# Substitutions in a minibinder against a putative pre-16S rRNA nuclease

The target was a putative pre-16S rRNA nuclease from Salinisphaeraceae.

Target sequence: MPDSGPPDVVLGFDFGMRRIGVAVGSGVSGSAQALTTLHHSGDGPDWAAVRRLVGEWRPQALVVGLPLLESGEEQPITGHARWFMRELGAQFNLPIHQADERFTSTEALARLRTERASGARRKRLSKGDTDAMAAQIILETWLISHRDG

Starting binder sequence: QELDVDEVLKVLNPNSITRLTFRVYDEIVDDEDEDESEEEKEKKASKLDDYFYALTSGKMDEEQLRELIRFLIENMSEEDREELRRMIRRNQ

Predicted starting complex, target first:
Amino acid sequence: MPDSGPPDVVLGFDFGMRRIGVAVGSGVSGSAQALTTLHHSGDGPDWAAVRRLVGEWRPQALVVGLPLLESGEEQPITGHARWFMRELGAQFNLPIHQADERFTSTEALARLRTERASGARRKRLSKGDTDAMAAQIILETWLISHRDG
Amino acid sequence: QELDVDEVLKVLNPNSITRLTFRVYDEIVDDEDEDESEEEKEKKASKLDDYFYALTSGKMDEEQLRELIRFLIENMSEEDREELRRMIRRNQ
């Protein structure tokens, strides 16, 4: 039976060389929430953990942030994100989309600056909390951009 | 005893090089050795970011690949070195 509406569940990823921030969102509501942060298992991404999240949430699509420079040029971490997208494609038979972080990066940075300005509490936040929040912002931005089309 | 770049290249493929890169990145960043400053760790991490990008984008030439392997050998754990030695022995 064809799906009569937007995808209900989407997982979003903020990929880095140490950790992966994960968020879950709804294509129907256009909202997302930070879910968790996965730490790499010495050999790279913890694919078992990624598989568990996909099995638990059963997303209809996956979204990966693409951290371009403001100019639109790539930087090393852009390539890291593209590599992760290819690996996701090898692991899952799901649509995989890229989210252009140029607009998202500005919003994520603004939120991180606000949390940093809260002083001592910033030092107690794990880097994992920040990664999952970044994934939320990435996914929210992507969902808003794709609600009309 | 000493790991040779050419011998290592014979036993590794692109996927195994990628995995080793993650392990060495982890070793560089998490190293609690007081002998290395944060600046030195940052320089190593930045170098590895550049290598990983070249590797995964398919734009790494032979010279860059050899430089990456040399860098990995210099910065990997003794456990990883021993694993590579075992792989090389099995290939011979």

All structures were computer models, and effects on binding were predicted from them rather than measured.

(1) The first mutant, T18R+R23A, altered binder helix 2, where T18 grazed target W83 and R23 lay against target G42 and formed a salt bridge with target D43. It was predicted to be strongly deleterious relative to the starting design, with no reliable binding mode. Losing the charge pair or crowding W83 could have been responsible.

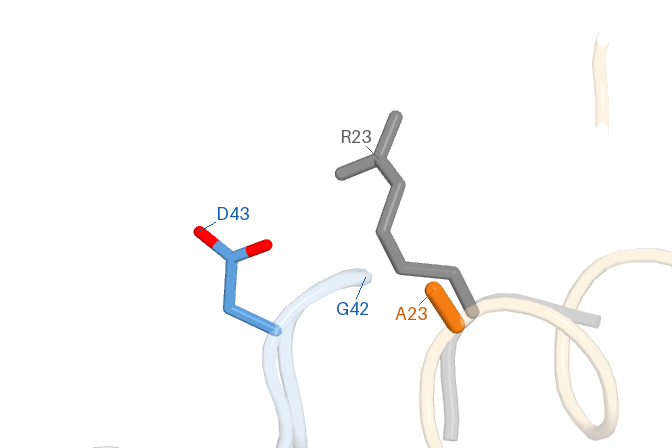
R23A beside target G42 and D43, with the old side chain in gray, the new one in orange and target residues in blue. Each close-up shows one of several predicted models, with close polar atoms joined by dashes; the text follows the consensus of the predictions, so the two can differ.

(2) F22Y+R23H changed R23 together with binder F22, which nestled among target F15, M17, H40, D43, G44, P45 and W83. The predicted effect was strongly deleterious, and the binder could not be placed with confidence. A tyrosine hydroxyl may be costly to bury in this largely nonpolar pocket, and mostly uncharged histidine would pair poorly with target D43.

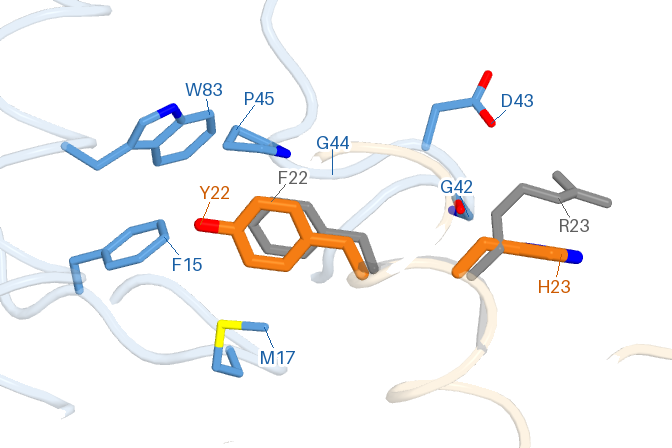
F22Y+R23H laid onto the earlier pose, near target F15, M17, D43 and W83.

(3) In T18I+F52L, the second substitution fell in binder helix 3, where F52 rested on target M17, H80 and W83. The pair was predicted to be highly deleterious. No dependable complex emerged, perhaps because leucine could not cover the surface that the aromatic ring had, although T18I may have contributed.

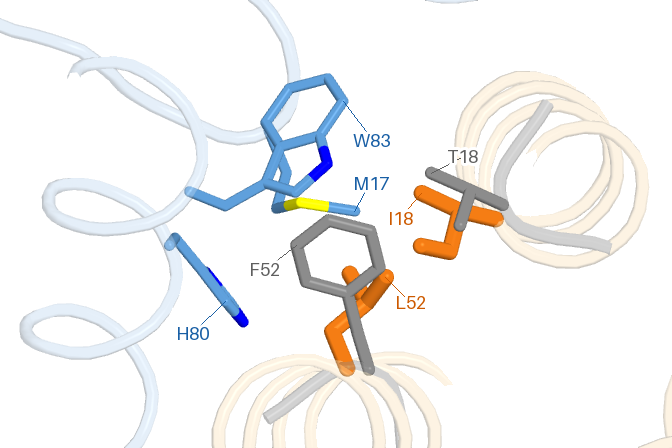
T18I+F52L superimposed on the earlier pose, with target M17, H80 and W83.

(4) R23Q+D26F replaced two binder residues that formed salt bridges, R23 with target D43 and D26 with target R18. A large deleterious effect was predicted, and the binding mode became uncertain. Helix 2 may have depended on at least one of these charges, or lacked room for another ring.

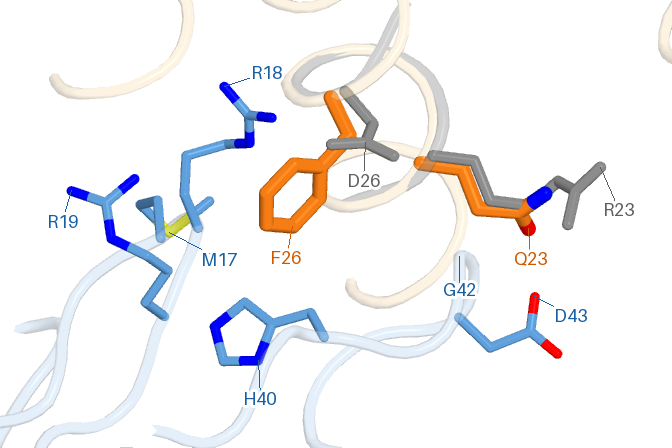
R23Q+D26F laid onto the earlier pose, near target R18, H40, G42 and D43.

(5) D26G+D49E removed the D26 side chain that paired with target R18 and lengthened binder D49, which touched target H80 and hydrogen-bonded to it through the backbone. This mutant was predicted to be beneficial and became the current lead. Binder E49 kept both H80 interactions, while G26 only brushed target R18. The contacts did not explain the gain, but the D26 salt bridge appeared dispensable.

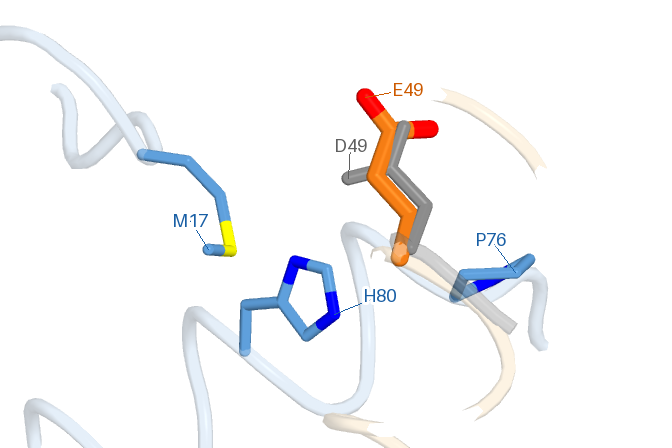
D49E with target M17, P76 and H80.

(6) V29E+F52W placed a charge at binder V29, which leaned on target R18, and enlarged the ring facing target M17, H80 and W83. Against the current lead, it was predicted to be strongly deleterious. No credible arrangement was found, possibly because tryptophan was too bulky for the site.

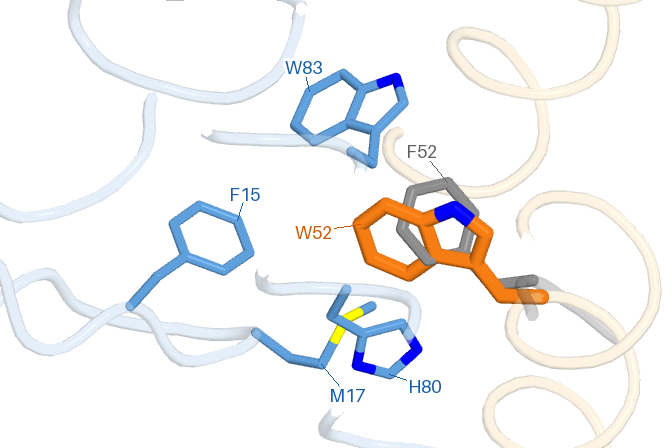
F52W among target F15, M17, H80 and W83.

(7) R19H+Y53F altered binder R19, which touched target D43, and binder Y53, which hydrogen-bonded to target E74 and lay over target P76 and G79. The prediction was highly deleterious, with the binder's position unresolved. Histidine lacks arginine's reach and phenylalanine lacks the bonding hydroxyl, but this mutant could not show which loss mattered.

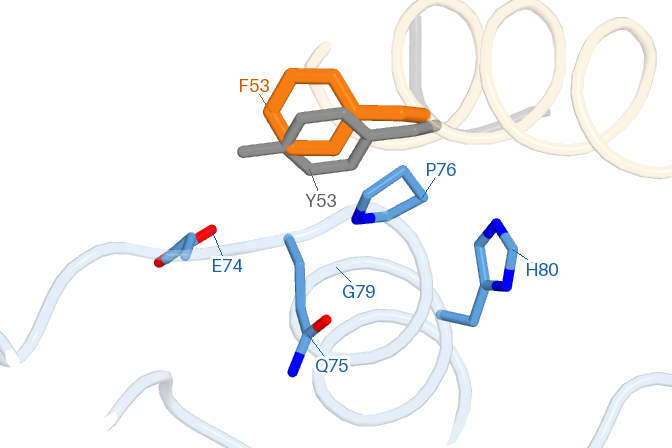
Y53F superimposed on the earlier pose, beside target E74, P76 and G79.

(8) F22Y+F52L changed both binder phenylalanines that contacted target M17 and W83. The combination was predicted to be severely deleterious and gave no trustworthy complex. Together with mutants 2 and 3, it suggested that the two rings formed a closely fitted hydrophobic core at the interface.

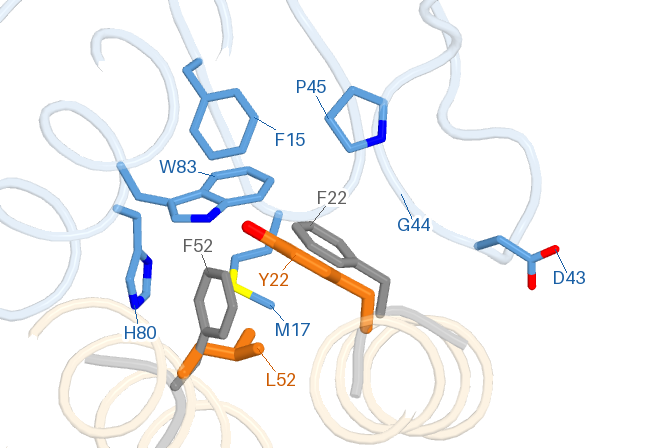
F22Y+F52L laid onto the earlier pose, with target F15, M17, H80 and W83.

(9) G26K+Y53G added a long, basic side chain at binder G26, near target R18, and removed the tyrosine that met target E74, P76 and G79. A beneficial effect was predicted, and both substitutions were carried forward. Binder K26 settled against target S41 and G42, and the G53 backbone bonded to target H80. Target R18 exchanged its salt bridge with binder D30 for one with binder E42 and gained a hydrogen bond with binder Y25. Binder T56 bonded to the backbone of target G79, while binder R23 lost its backbone bond to target G42. This rearrangement may have outweighed the loss of the tyrosine.

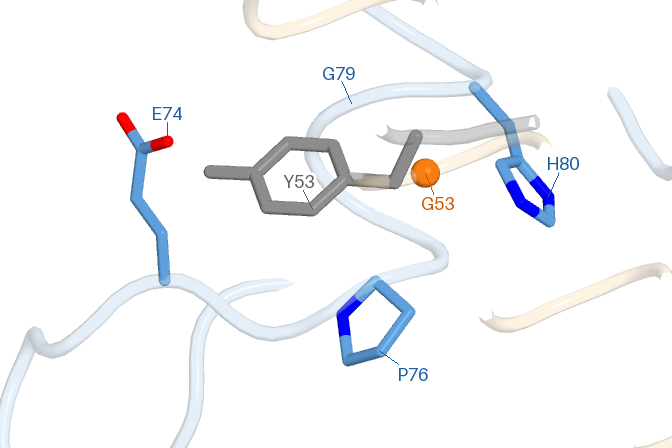
Y53G with target E74, P76, G79 and H80.

(10) K26V+E49M put nonpolar residues in place of binder K26, beside target S41 and G42, and binder E49, against target M17 and H80. It was predicted to be strongly deleterious, leaving no convincing binding mode. Valine is short and poorly suited to helices, and a polar residue may better suit the neighborhood of H80.

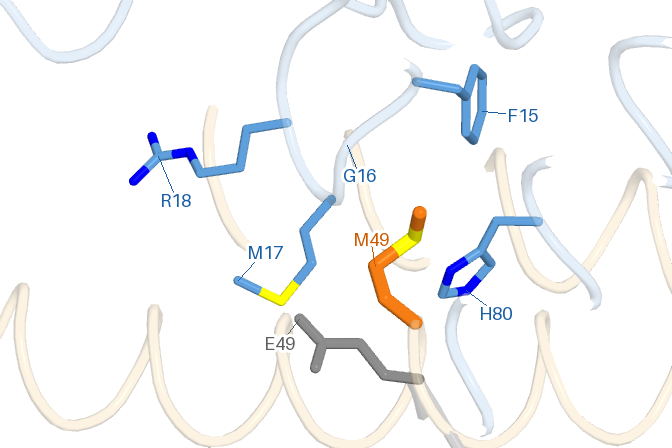
E49M near target F15, M17, R18 and H80.

(11) Y25K+K26G returned binder position 26 to glycine and replaced binder Y25, which lay against target M17 and R18 and hydrogen-bonded to the latter. The predicted outcome was highly deleterious, and the complex was poorly defined. Because an earlier lead had carried G26, Y25K was the likelier cause: it removed a ring and put a positive charge near target R18.

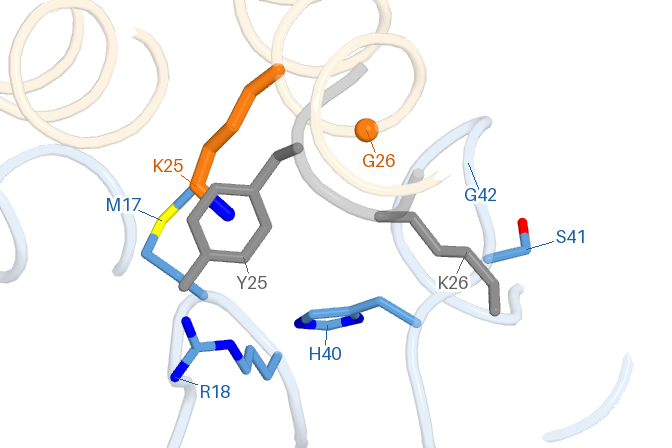
Y25K+K26G with target M17, R18, H40, S41 and G42.

(12) R23H+Y25K combined substitutions at the binder's contacts with target G42 and D43 and with target M17 and R18. A severely deleterious effect was predicted, without a reliable placement. Helix 2 plausibly lost both a salt bridge and aromatic packing.

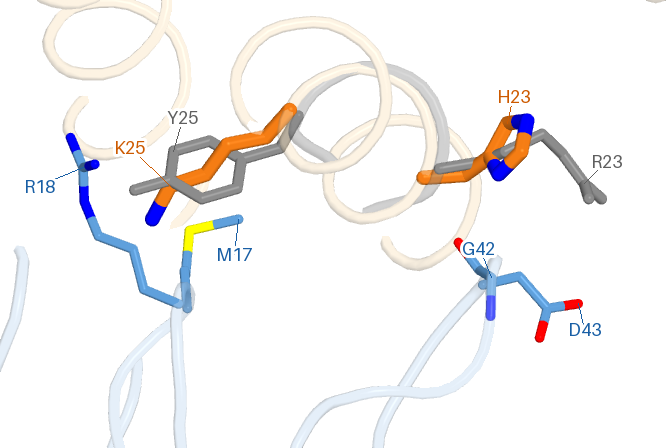
R23H+Y25K superimposed on the earlier pose, with target M17, R18, G42 and D43.

(13) R19N+Y25F shortened the binder residue next to target D43 and removed the hydroxyl that bonded to target R18. This mutant was predicted to be strongly deleterious and could not be positioned reliably. As in mutant 7, losing arginine near the acidic D43 may have mattered, though the missing hydroxyl could not be excluded.

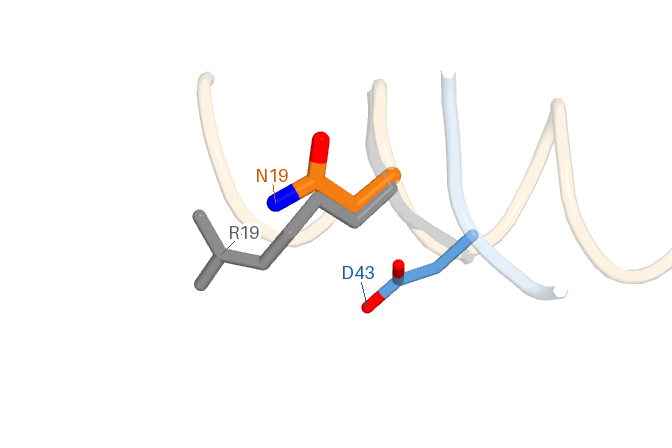
R19N laid onto the earlier pose, beside target D43.

(14) G53Y+S57E restored tyrosine at binder G53, whose backbone bonded to target H80, and replaced binder S57, which skimmed target G79. The pair was predicted to be beneficial and became the current lead. Y53 regained its hydrogen bond to target E74 and its packing against target P76 and G79. E57 rested on G79 and formed salt bridges with target R82 and R86. Binder K26 also reached target H40. These gains probably outweighed the proximity of E57 to the like-charged E74 and the loss of binder T56's bond to G79.

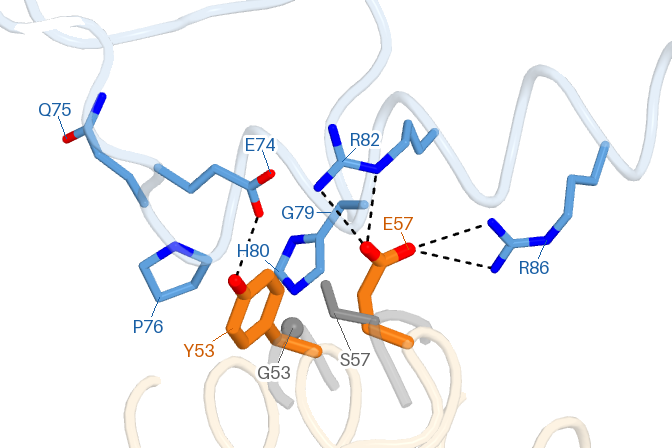
G53Y+S57E with target E74, P76, G79, R82 and R86.

(15) V29E+F52W was applied to the new lead, in which binder V29 scarcely reached target R18 and binder F52 still met target M17, H80 and W83. It was again predicted to be strongly deleterious. E29 formed a salt bridge with R18, and W52 kept the phenylalanine's partners. However, binder R19 lost a salt bridge that it had by then formed with target D43, and binder R23 and K26 lost contact with target G42 and H40, respectively. The larger ring may have pushed helix 2 away from that loop.

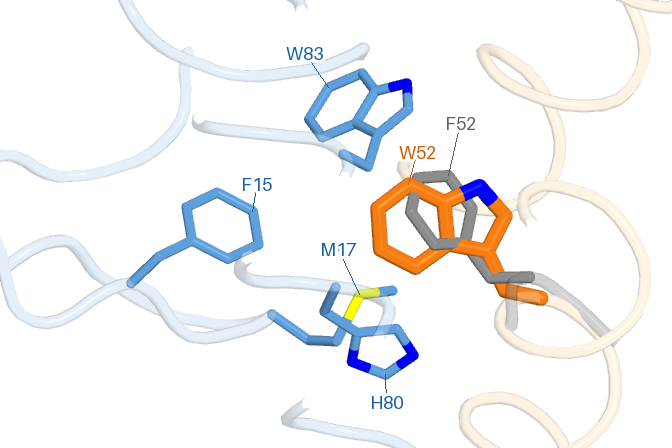
F52W beside target F15, M17, H80 and W83.

(16) R19K+F52W paired the same ring enlargement with lysine at binder R19, a salt-bridge partner of target D43. The result was predicted to be deleterious. K19 touched D43 without a salt bridge, and W52 retained its neighbors, but binder T18 and F22 separated from target W83, and F22 also from target P45. Crowding by tryptophan was again plausible, although F52W was never examined alone.

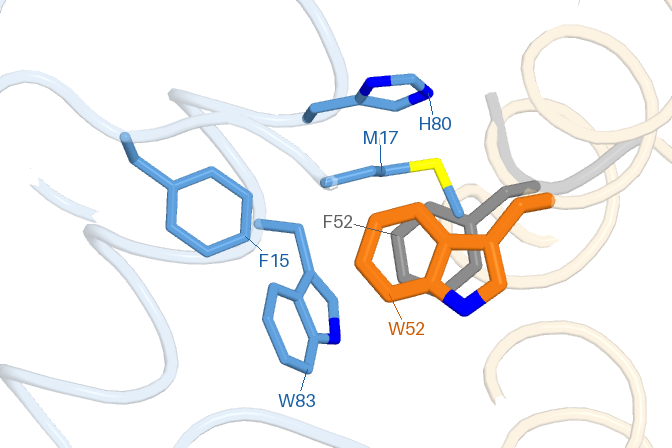
F52W with target F15, M17, H80 and W83.

Mutant 14 was the best design overall. Its net substitutions, D26K+D49E+S57E, were together predicted to be strongly beneficial relative to the start, and its interface was modelled with confidence.

Final binder sequence: QELDVDEVLKVLNPNSITRLTFRVYKEIVDDEDEDESEEEKEKKASKLEDYFYALTEGKMDEEQLRELIRFLIENMSEEDREELRRMIRRNQ

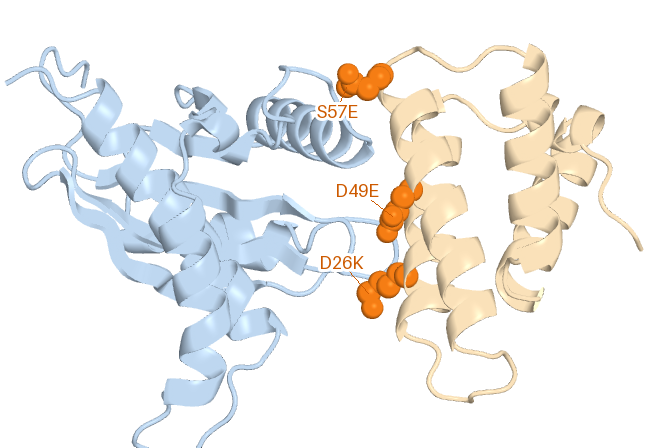
The final complex, with the target in pale blue, the binder in pale orange and side chains that differ from the start as orange spheres.

The predictions favored a binder built around F22 and F52, with both rings against target M17 and W83. On helix 2, they favored arginines at 19 and 23 for target D43, tyrosine at 25 for target M17 and R18, and lysine at 26 along target H40 to G42. On helix 3, they favored glutamates at 42 for target R18, at 49 beside target H80 and at 57 for target R82 and R86, with Y53 reaching target E74 and T56 against target W83.

Because substitutions always came in pairs, preferences at single positions remained inferences. With that limit, the predictions argued against adding a hydroxyl at binder position 22, resizing the side chain at 52, replacing R19, R23 or Y25, and combining hydrophobic side chains at 26 and 49. A new peripheral salt bridge did not compensate for loosened contacts with the target's H40 to D43 loop.